The target was a bacterial enoyl-CoA hydratase/isomerase family protein.

Target sequence: MSEQQSFKTIEASLVEGGKVLRIVLAQPKANVLTSEMLGELHDALLAHRDDQHLRMVLLRGAGANFSFGASVPEHQRDQVRKMLGRFHDVVRDIATFPVPVAAAVEGRCLGGAFELVLAAHFVFAKIDAIFACPEIKLGVFPPVLAALGPKRMPAAVAERLLITGEEIDASMAATFGFVTGIVPKEGDAERATLDWYEKHLAPLSAFSLRQATAAAREGAGMAQALDATLRSIEQRYLERLVPSHDGNEGIEAFLGKRAPAWRDA

Starting minibinder sequence: MSDYDFLDAEELENMDDDELLTYLFYMFNYFLQRYAPDAFSGNYWEGLDDVDPDRLSPEEREHFEIILDARDRLLDR

Predicted structure:
Amino acid sequence: MSEQQSFKTIEASLVEGGKVLRIVLAQPKANVLTSEMLGELHDALLAHRDDQHLRMVLLRGAGANFSFGASVPEHQRDQVRKMLGRFHDVVRDIATFPVPVAAAVEGRCLGGAFELVLAAHFVFAKIDAIFACPEIKLGVFPPVLAALGPKRMPAAVAERLLITGEEIDASMAATFGFVTGIVPKEGDAERATLDWYEKHLAPLSAFSLRQATAAAREGAGMAQALDATLRSIEQRYLERLVPSHDGNEGIEAFLGKRAPAWRDA
Amino acid sequence: MSDYDFLDAEELENMDDDELLTYLFYMFNYFLQRYAPDAFSGNYWEGLDDVDPDRLSPEEREHFEIILDARDRLLDR
Repeated sequence: MSEQQSFKTIEASLVEGGKVLRIVLAQPKANVLTSEMLGELHDALLAHRDDQHLRMVLLRGAGANFSFGASVPEHQRDQVRKMLGRFHDVVRDIATFPVPVAAAVEGRCLGGAFELVLAAHFVFAKIDAIFACPEIKLGVFPPVLAALGPKRMPAAVAERLLITGEEIDASMAATFGFVTGIVPKEGDAERATLDWYEKHLAPLSAFSLRQATAAAREGAGMAQALDATLRSIEQRYLERLVPSHDGNEGIEAFLGKRAPAWRDA
Repeated sequence: MSDYDFLDAEELENMDDDELLTYLFYMFNYFLQRYAPDAFSGNYWEGLDDVDPDRLSPEEREHFEIILDARDRLLDR
């Protein structure tokens, strides 16, 4: 029996004989991570969390890009607490998922999308894929990059990306292991992910994969990262940044189509 | 679009405003950071006028015109 849920903003289906959950971010055209999409991601992951035959989740974006991140308008003062809550719940869903989550990345993987992929176990990226969190340019910052970035790349690199908002490509990301495999420009990141799955995961016990995946995340200190570090950074965002002038000025200036007037307060 | 990350005009015209504003933030940063970095610290919307189209690749130039049209529409120009 097919267990395909009906969603508006994502496609979710079982493939590879029911052993891979394929999720496509399908909000044409930029796959913006709206509150609706985040809710659907949560629901799709929750529905399959206890599937004892699953060996991998595959996450990709429809079209030429992975995703342009979370909605900039949802960062406004009256919306941001709810948006961060929904977003970080999905980060936790991915980071603690019982079997590996692999992201197949083409094009841009920006802002909250980069943060989601930081929580995945494996990343297959086309060579010209771009990762960035430029939130600081709006006077805000990406809490998940702060909390999980140092686990997926050298801490100095994570700090630079967070503080400057600059881009890295798949080649640089592969040098420190964040990108598991680079896909040639003419290749297909999903195909590369599935080929890797067939070789490395498909023949394995799903039960043993669940134990190994949990052990790997335990060994990485993921519970501490999610339950203490990310919560502390969320608190900094919501209690120091959001009440400040400049924590809202960048968003308001951009939405108001004007230059920001920083007060350094 | 097949070899590049840029969306076409029809795709942008069919976005709701929240999605379009999010996309434009990133694309304004793409062009300003590379081709008019002084404008980066000011008004993103007006700063695009400092980008010299002759410095762009043919594909970048096509997409730059698309984001300029979207900018002008949102500015009521």

All structures and outcomes here were computed rather than measured, so every statement about binding is a prediction.

Round 1 changed the binder's Y4->N, and the predicted effect was positive. Both side chains only grazed target A64 from their loop, while binder M27 picked up packing against target R108 and binder Y30 lost it. These small shifts did not clearly explain the gain. This design became the reference, the one on which changes were made and against which they were compared.

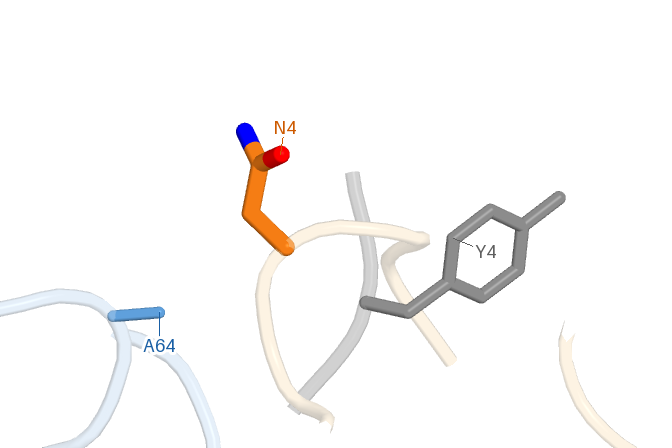
Y4->N beside target A64, with the old side chain in gray, the new one in orange and target residues in blue. Only one of the repeated predictions is pictured each time, with dashes for its possible hydrogen bonds; the text goes by what most predictions agree on, which may be fewer bonds.

Round 2 tried Y23->R in the binder's second helix, with a strongly negative predicted effect. The tyrosine had packed against target F68, whereas the arginine lay against target A30. New contacts elsewhere, including a salt bridge from binder D8 to target K29, did not compensate. A flexible, charged side chain was probably a poor replacement for a ring beside the hydrophobic F68. The change was discarded.

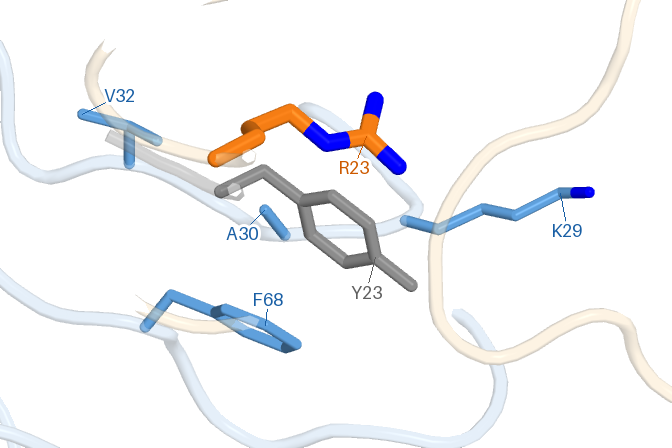
Y23->R with target K29, A30, V32 and F68.

In round 3, E11->D, L21->E and Q33->E together had a neutral predicted effect. Binder D11 still touched target K29 but lost the salt bridge that the longer glutamate had made. Binder E21 traded packing on target F254 for contact with L255 and a salt bridge to K257. Binder E33 paired with target K137 but also sat near the like-charged E167. Gains and losses may have cancelled, and the reference stayed.

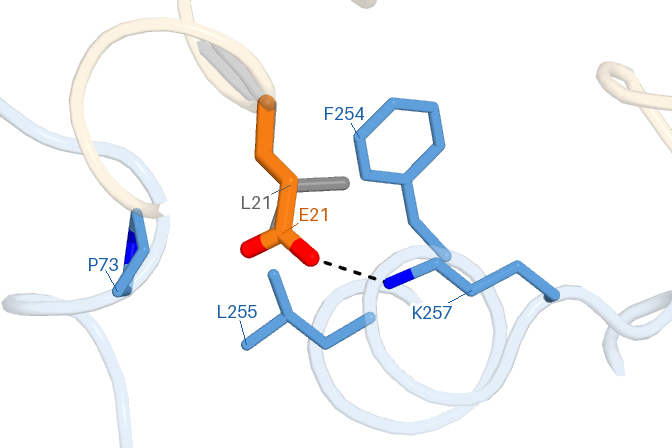
L21->E with target P73, F254, L255 and K257.

The predicted effect of S41->G in round 4 was also neutral. This binder loop position went from having no stable target contact to brushing P260, so there was little direct interaction to gain or lose. The change was not kept.

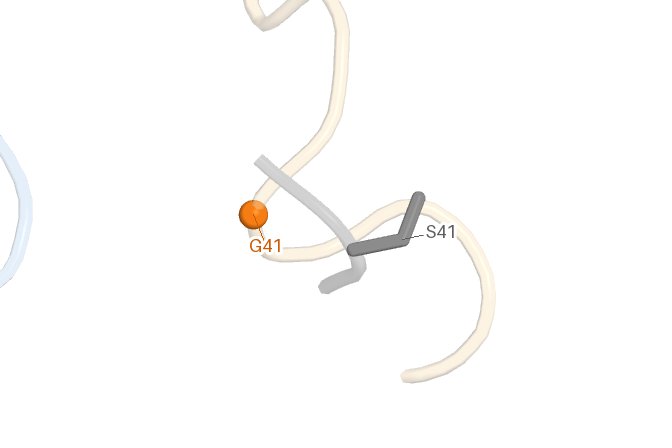
S41->G, with no target residue near enough to be drawn.

Round 5 combined N4->Y, L7->N and W45->L, and the predicted effect was strongly negative. The restored binder Y4 packed against target R108, and binder N7 still met target K29. In the third helix, binder W45 had rested on target F254 and K257 and hydrogen-bonded to the F254 backbone. Leucine, lacking both the broad ring and its NH donor, touched K257 and R258 instead. Losing the hold on F254 was a plausible cause, but the round also reversed an earlier gain, so the blame could not be assigned. All three were dropped.

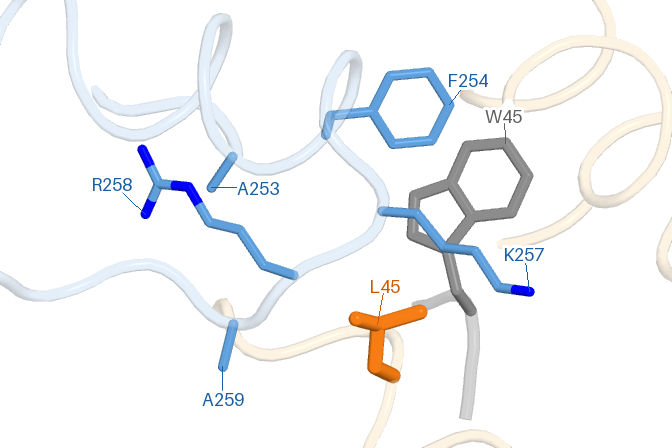
W45->L with target A253, F254, K257, R258 and A259.

For E19->N in round 6, the predicted effect was neutral. Either residue packed from the second helix against target V32, and binder Y23 added contact with target A30. The negative charge seemed dispensable here, and the reference was retained.

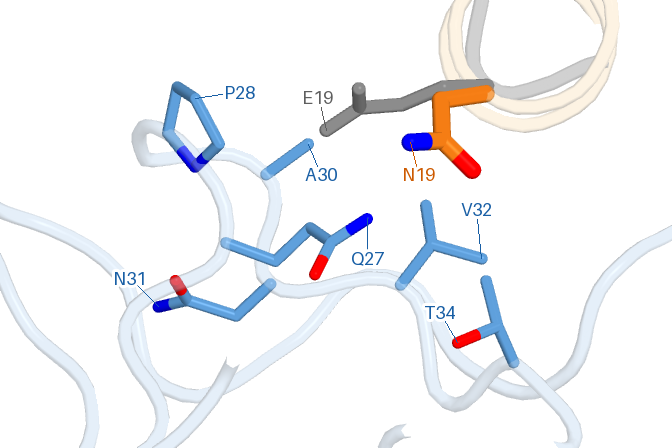
E19->N with target Q27, P28, A30, N31, V32 and T34.

Round 7 paired T22->V with F40->R and had a large negative predicted effect. Binder T22 had packed against target V32 and V72 and hydrogen-bonded to the V72 backbone. Valine has a similar shape but no hydroxyl, and it contacted target V32, F68 and S71 without that bond. Binder F25 also lost contact with V72. Meanwhile, binder loop residue F40 had lain against target K137, but arginine found no lasting partner, perhaps because like charges repel. Either change could have been costly, and neither was kept.

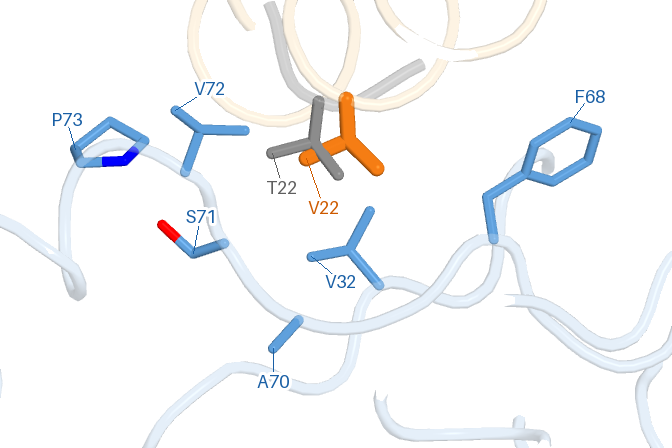
T22->V with target V32, F68, A70, S71, V72 and P73.

Round 8 introduced D5->N, Y26->H and Y44->M, for a positive predicted effect. Binder N5 preserved the backbone hydrogen bond to target N65, while adding a bond to the A64 backbone and packing on G107. Unlike aspartate, asparagine has a side chain that can donate to a backbone carbonyl. In the second helix, binder H26 kept the tyrosine's packing on target F68, L110 and P134, and its smaller, polar ring also bonded to the F68 backbone. Binder M44, in the third helix, only skimmed target F254, where tyrosine had packed. The added hydrogen bonds may have outweighed that loss, though no change was tested alone. All three entered the reference.

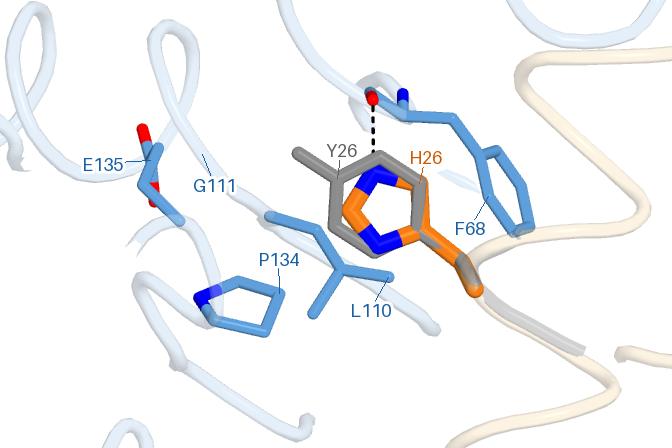
Y26->H with target F68, L110, G111, P134 and E135.

A negative predicted effect followed Y23->V, F25->L and N43->D in round 9. Binder V23 still reached target F68. Binder F25 had spanned target V72, P134, L138 and F254 from the second helix, but the smaller leucine held only L138 and F254. In the loop, binder D43 stayed against target A259 while losing the asparagine's packing on R258 and its hydrogen bond to the K257 backbone. Poorer filling of the hydrophobic patch and the missing donor were both plausible causes. The set was rejected.

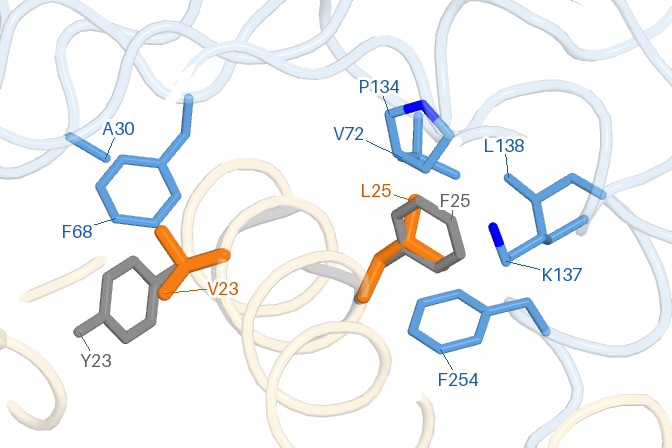
F25->L and Y23->V with target A30, F68, V72, P134, K137, L138 and F254.

Round 10 made Q33->I, G42->A and L74->F, and the predicted effect was negative. Binder Q33, in the second helix, had hydrogen-bonded to target K137 and E167, whereas isoleucine merely packed against E167. Binder A42, like the glycine, hardly reached target A259 and P260, and binder F74 in the fourth helix made fuller contact with target K257. A hydrophobic group beside charged residues may have been unfavorable, but its contribution was not isolated. The reference stood.

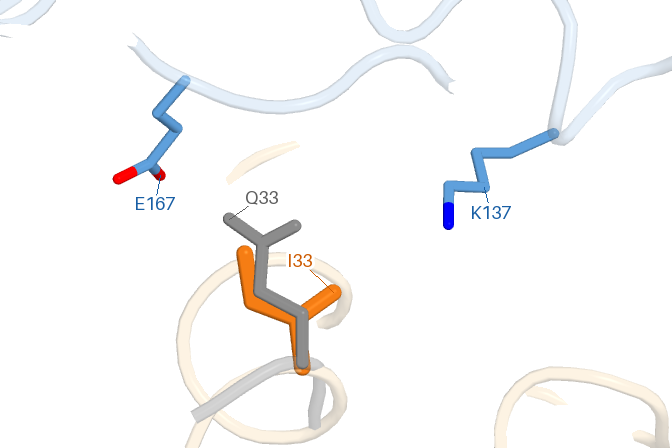
Q33->I with target K137 and E167.

Y30->F, in round 11, was neutral in its predicted effect. Both rings sat at the fringe of target R108, I130 and E167, so the hydroxyl apparently mattered little. Binder Q33 lost its hydrogen bond to target E167 at no evident cost. The tyrosine stayed.

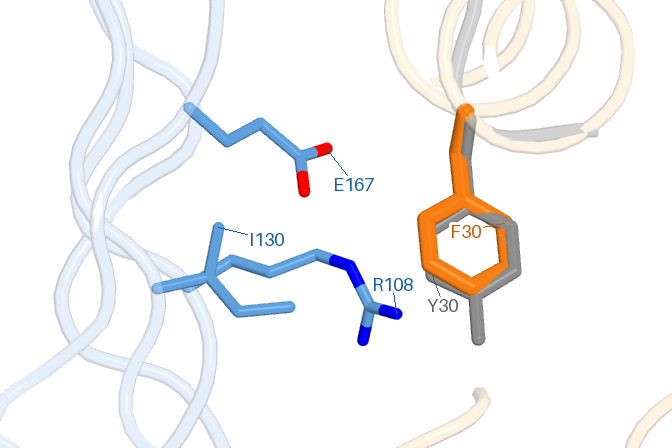
Y30->F with target R108, I130 and E167.

Round 12 brought Q33->S together with S41->G, and the predicted effect was positive. Binder S33 gave up the glutamine's hydrogen bonds to target K137 and E167 and only grazed K137. Position 41 brushed target P260 before and after. Since S41->G alone had been neutral on an earlier reference, the serine at 33 or the combination was the likelier source, although the contacts did not explain the gain. The result also suggested that lost hydrogen bonds alone had not caused the setback in round 10. Both changes were carried forward.

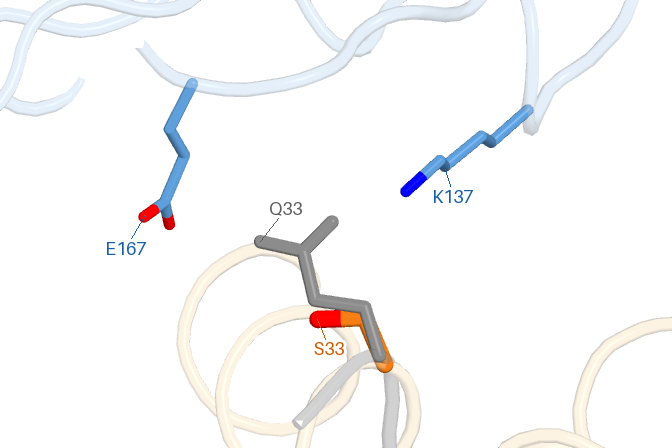
Q33->S with target K137 and E167.

With D18->N in round 13, the predicted effect was neutral. Binder D18, at the start of the second helix, had hydrogen-bonded to target S71 while sitting near the like-charged E74. Asparagine kept the packing on target P73 and shed both the bond and the charge conflict, which may have offset each other. It was not adopted.

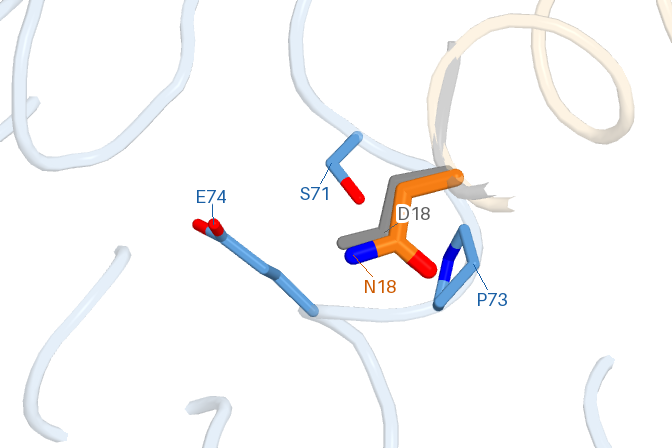
D18->N with target S71, P73 and E74.

Round 14 shortened a binder side chain with E19->D, to neutral predicted effect. Aspartate still packed on target V32 but lost the packing on A30 and the hydrogen bonds to the K29 and A30 backbones. Binder L7 gained contact with A30. As in round 6, the position appeared tolerant, and the reference was unchanged.

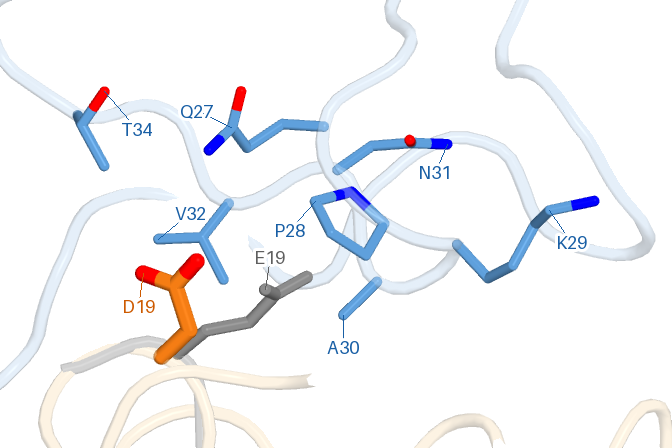
E19->D with target Q27, P28, K29, A30, N31, V32 and T34.

The best design overall came from round 12 and carried Y4->N, D5->N, Y26->H, Q33->S, S41->G and Y44->M. Its predicted binding was far better than that of the start, and its interface was modelled with confidence.

Final sequence: MSDNNFLDAEELENMDDDELLTYLFHMFNYFLSRYAPDAFGGNMWEGLDDVDPDRLSPEEREHFEIILDARDRLLDR

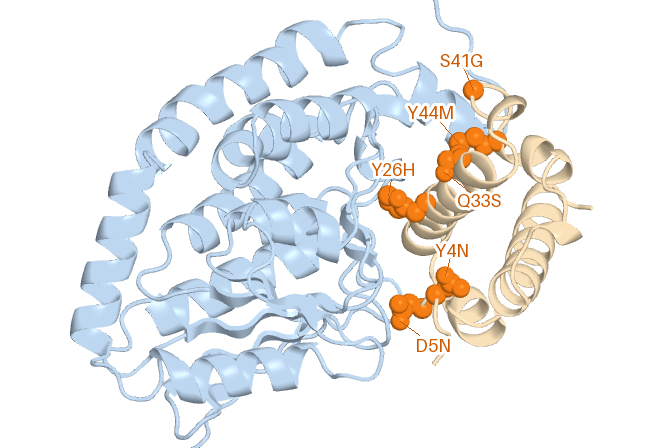
The whole final complex, with the target in pale blue, the binder in pale orange and side chains that differ from the start as orange spheres.

For this target, the predictions favored a binder helix that covered hydrophobic surface while hydrogen-bonding to exposed backbone. The best design had an aromatic ring at binder 23 against target F68, and another at 25 across target V72, P134, L138 and F254. A hydroxyl at binder 22 bonded to the target's V72 backbone, and a compact polar ring at 26 to its F68 backbone. Binder W45 and N43 held the target's F254 to A259 stretch through both packing and hydrogen bonds, and binder F40 lay against target K137. Nearer the edges, the predictions favored asparagine at binder 4 and 5 and serine at 33, while 18, 19, 30 and 41 tolerated the conservative changes tried.

The clearest thing to avoid was arginine at binder 23. With less certainty, because these changes came in groups, the predictions also disfavored shrinking F25 or W45, removing the hydrogen-bond donor of T22 or N43, and placing a positive charge at 40 or a hydrophobic side chain at 33.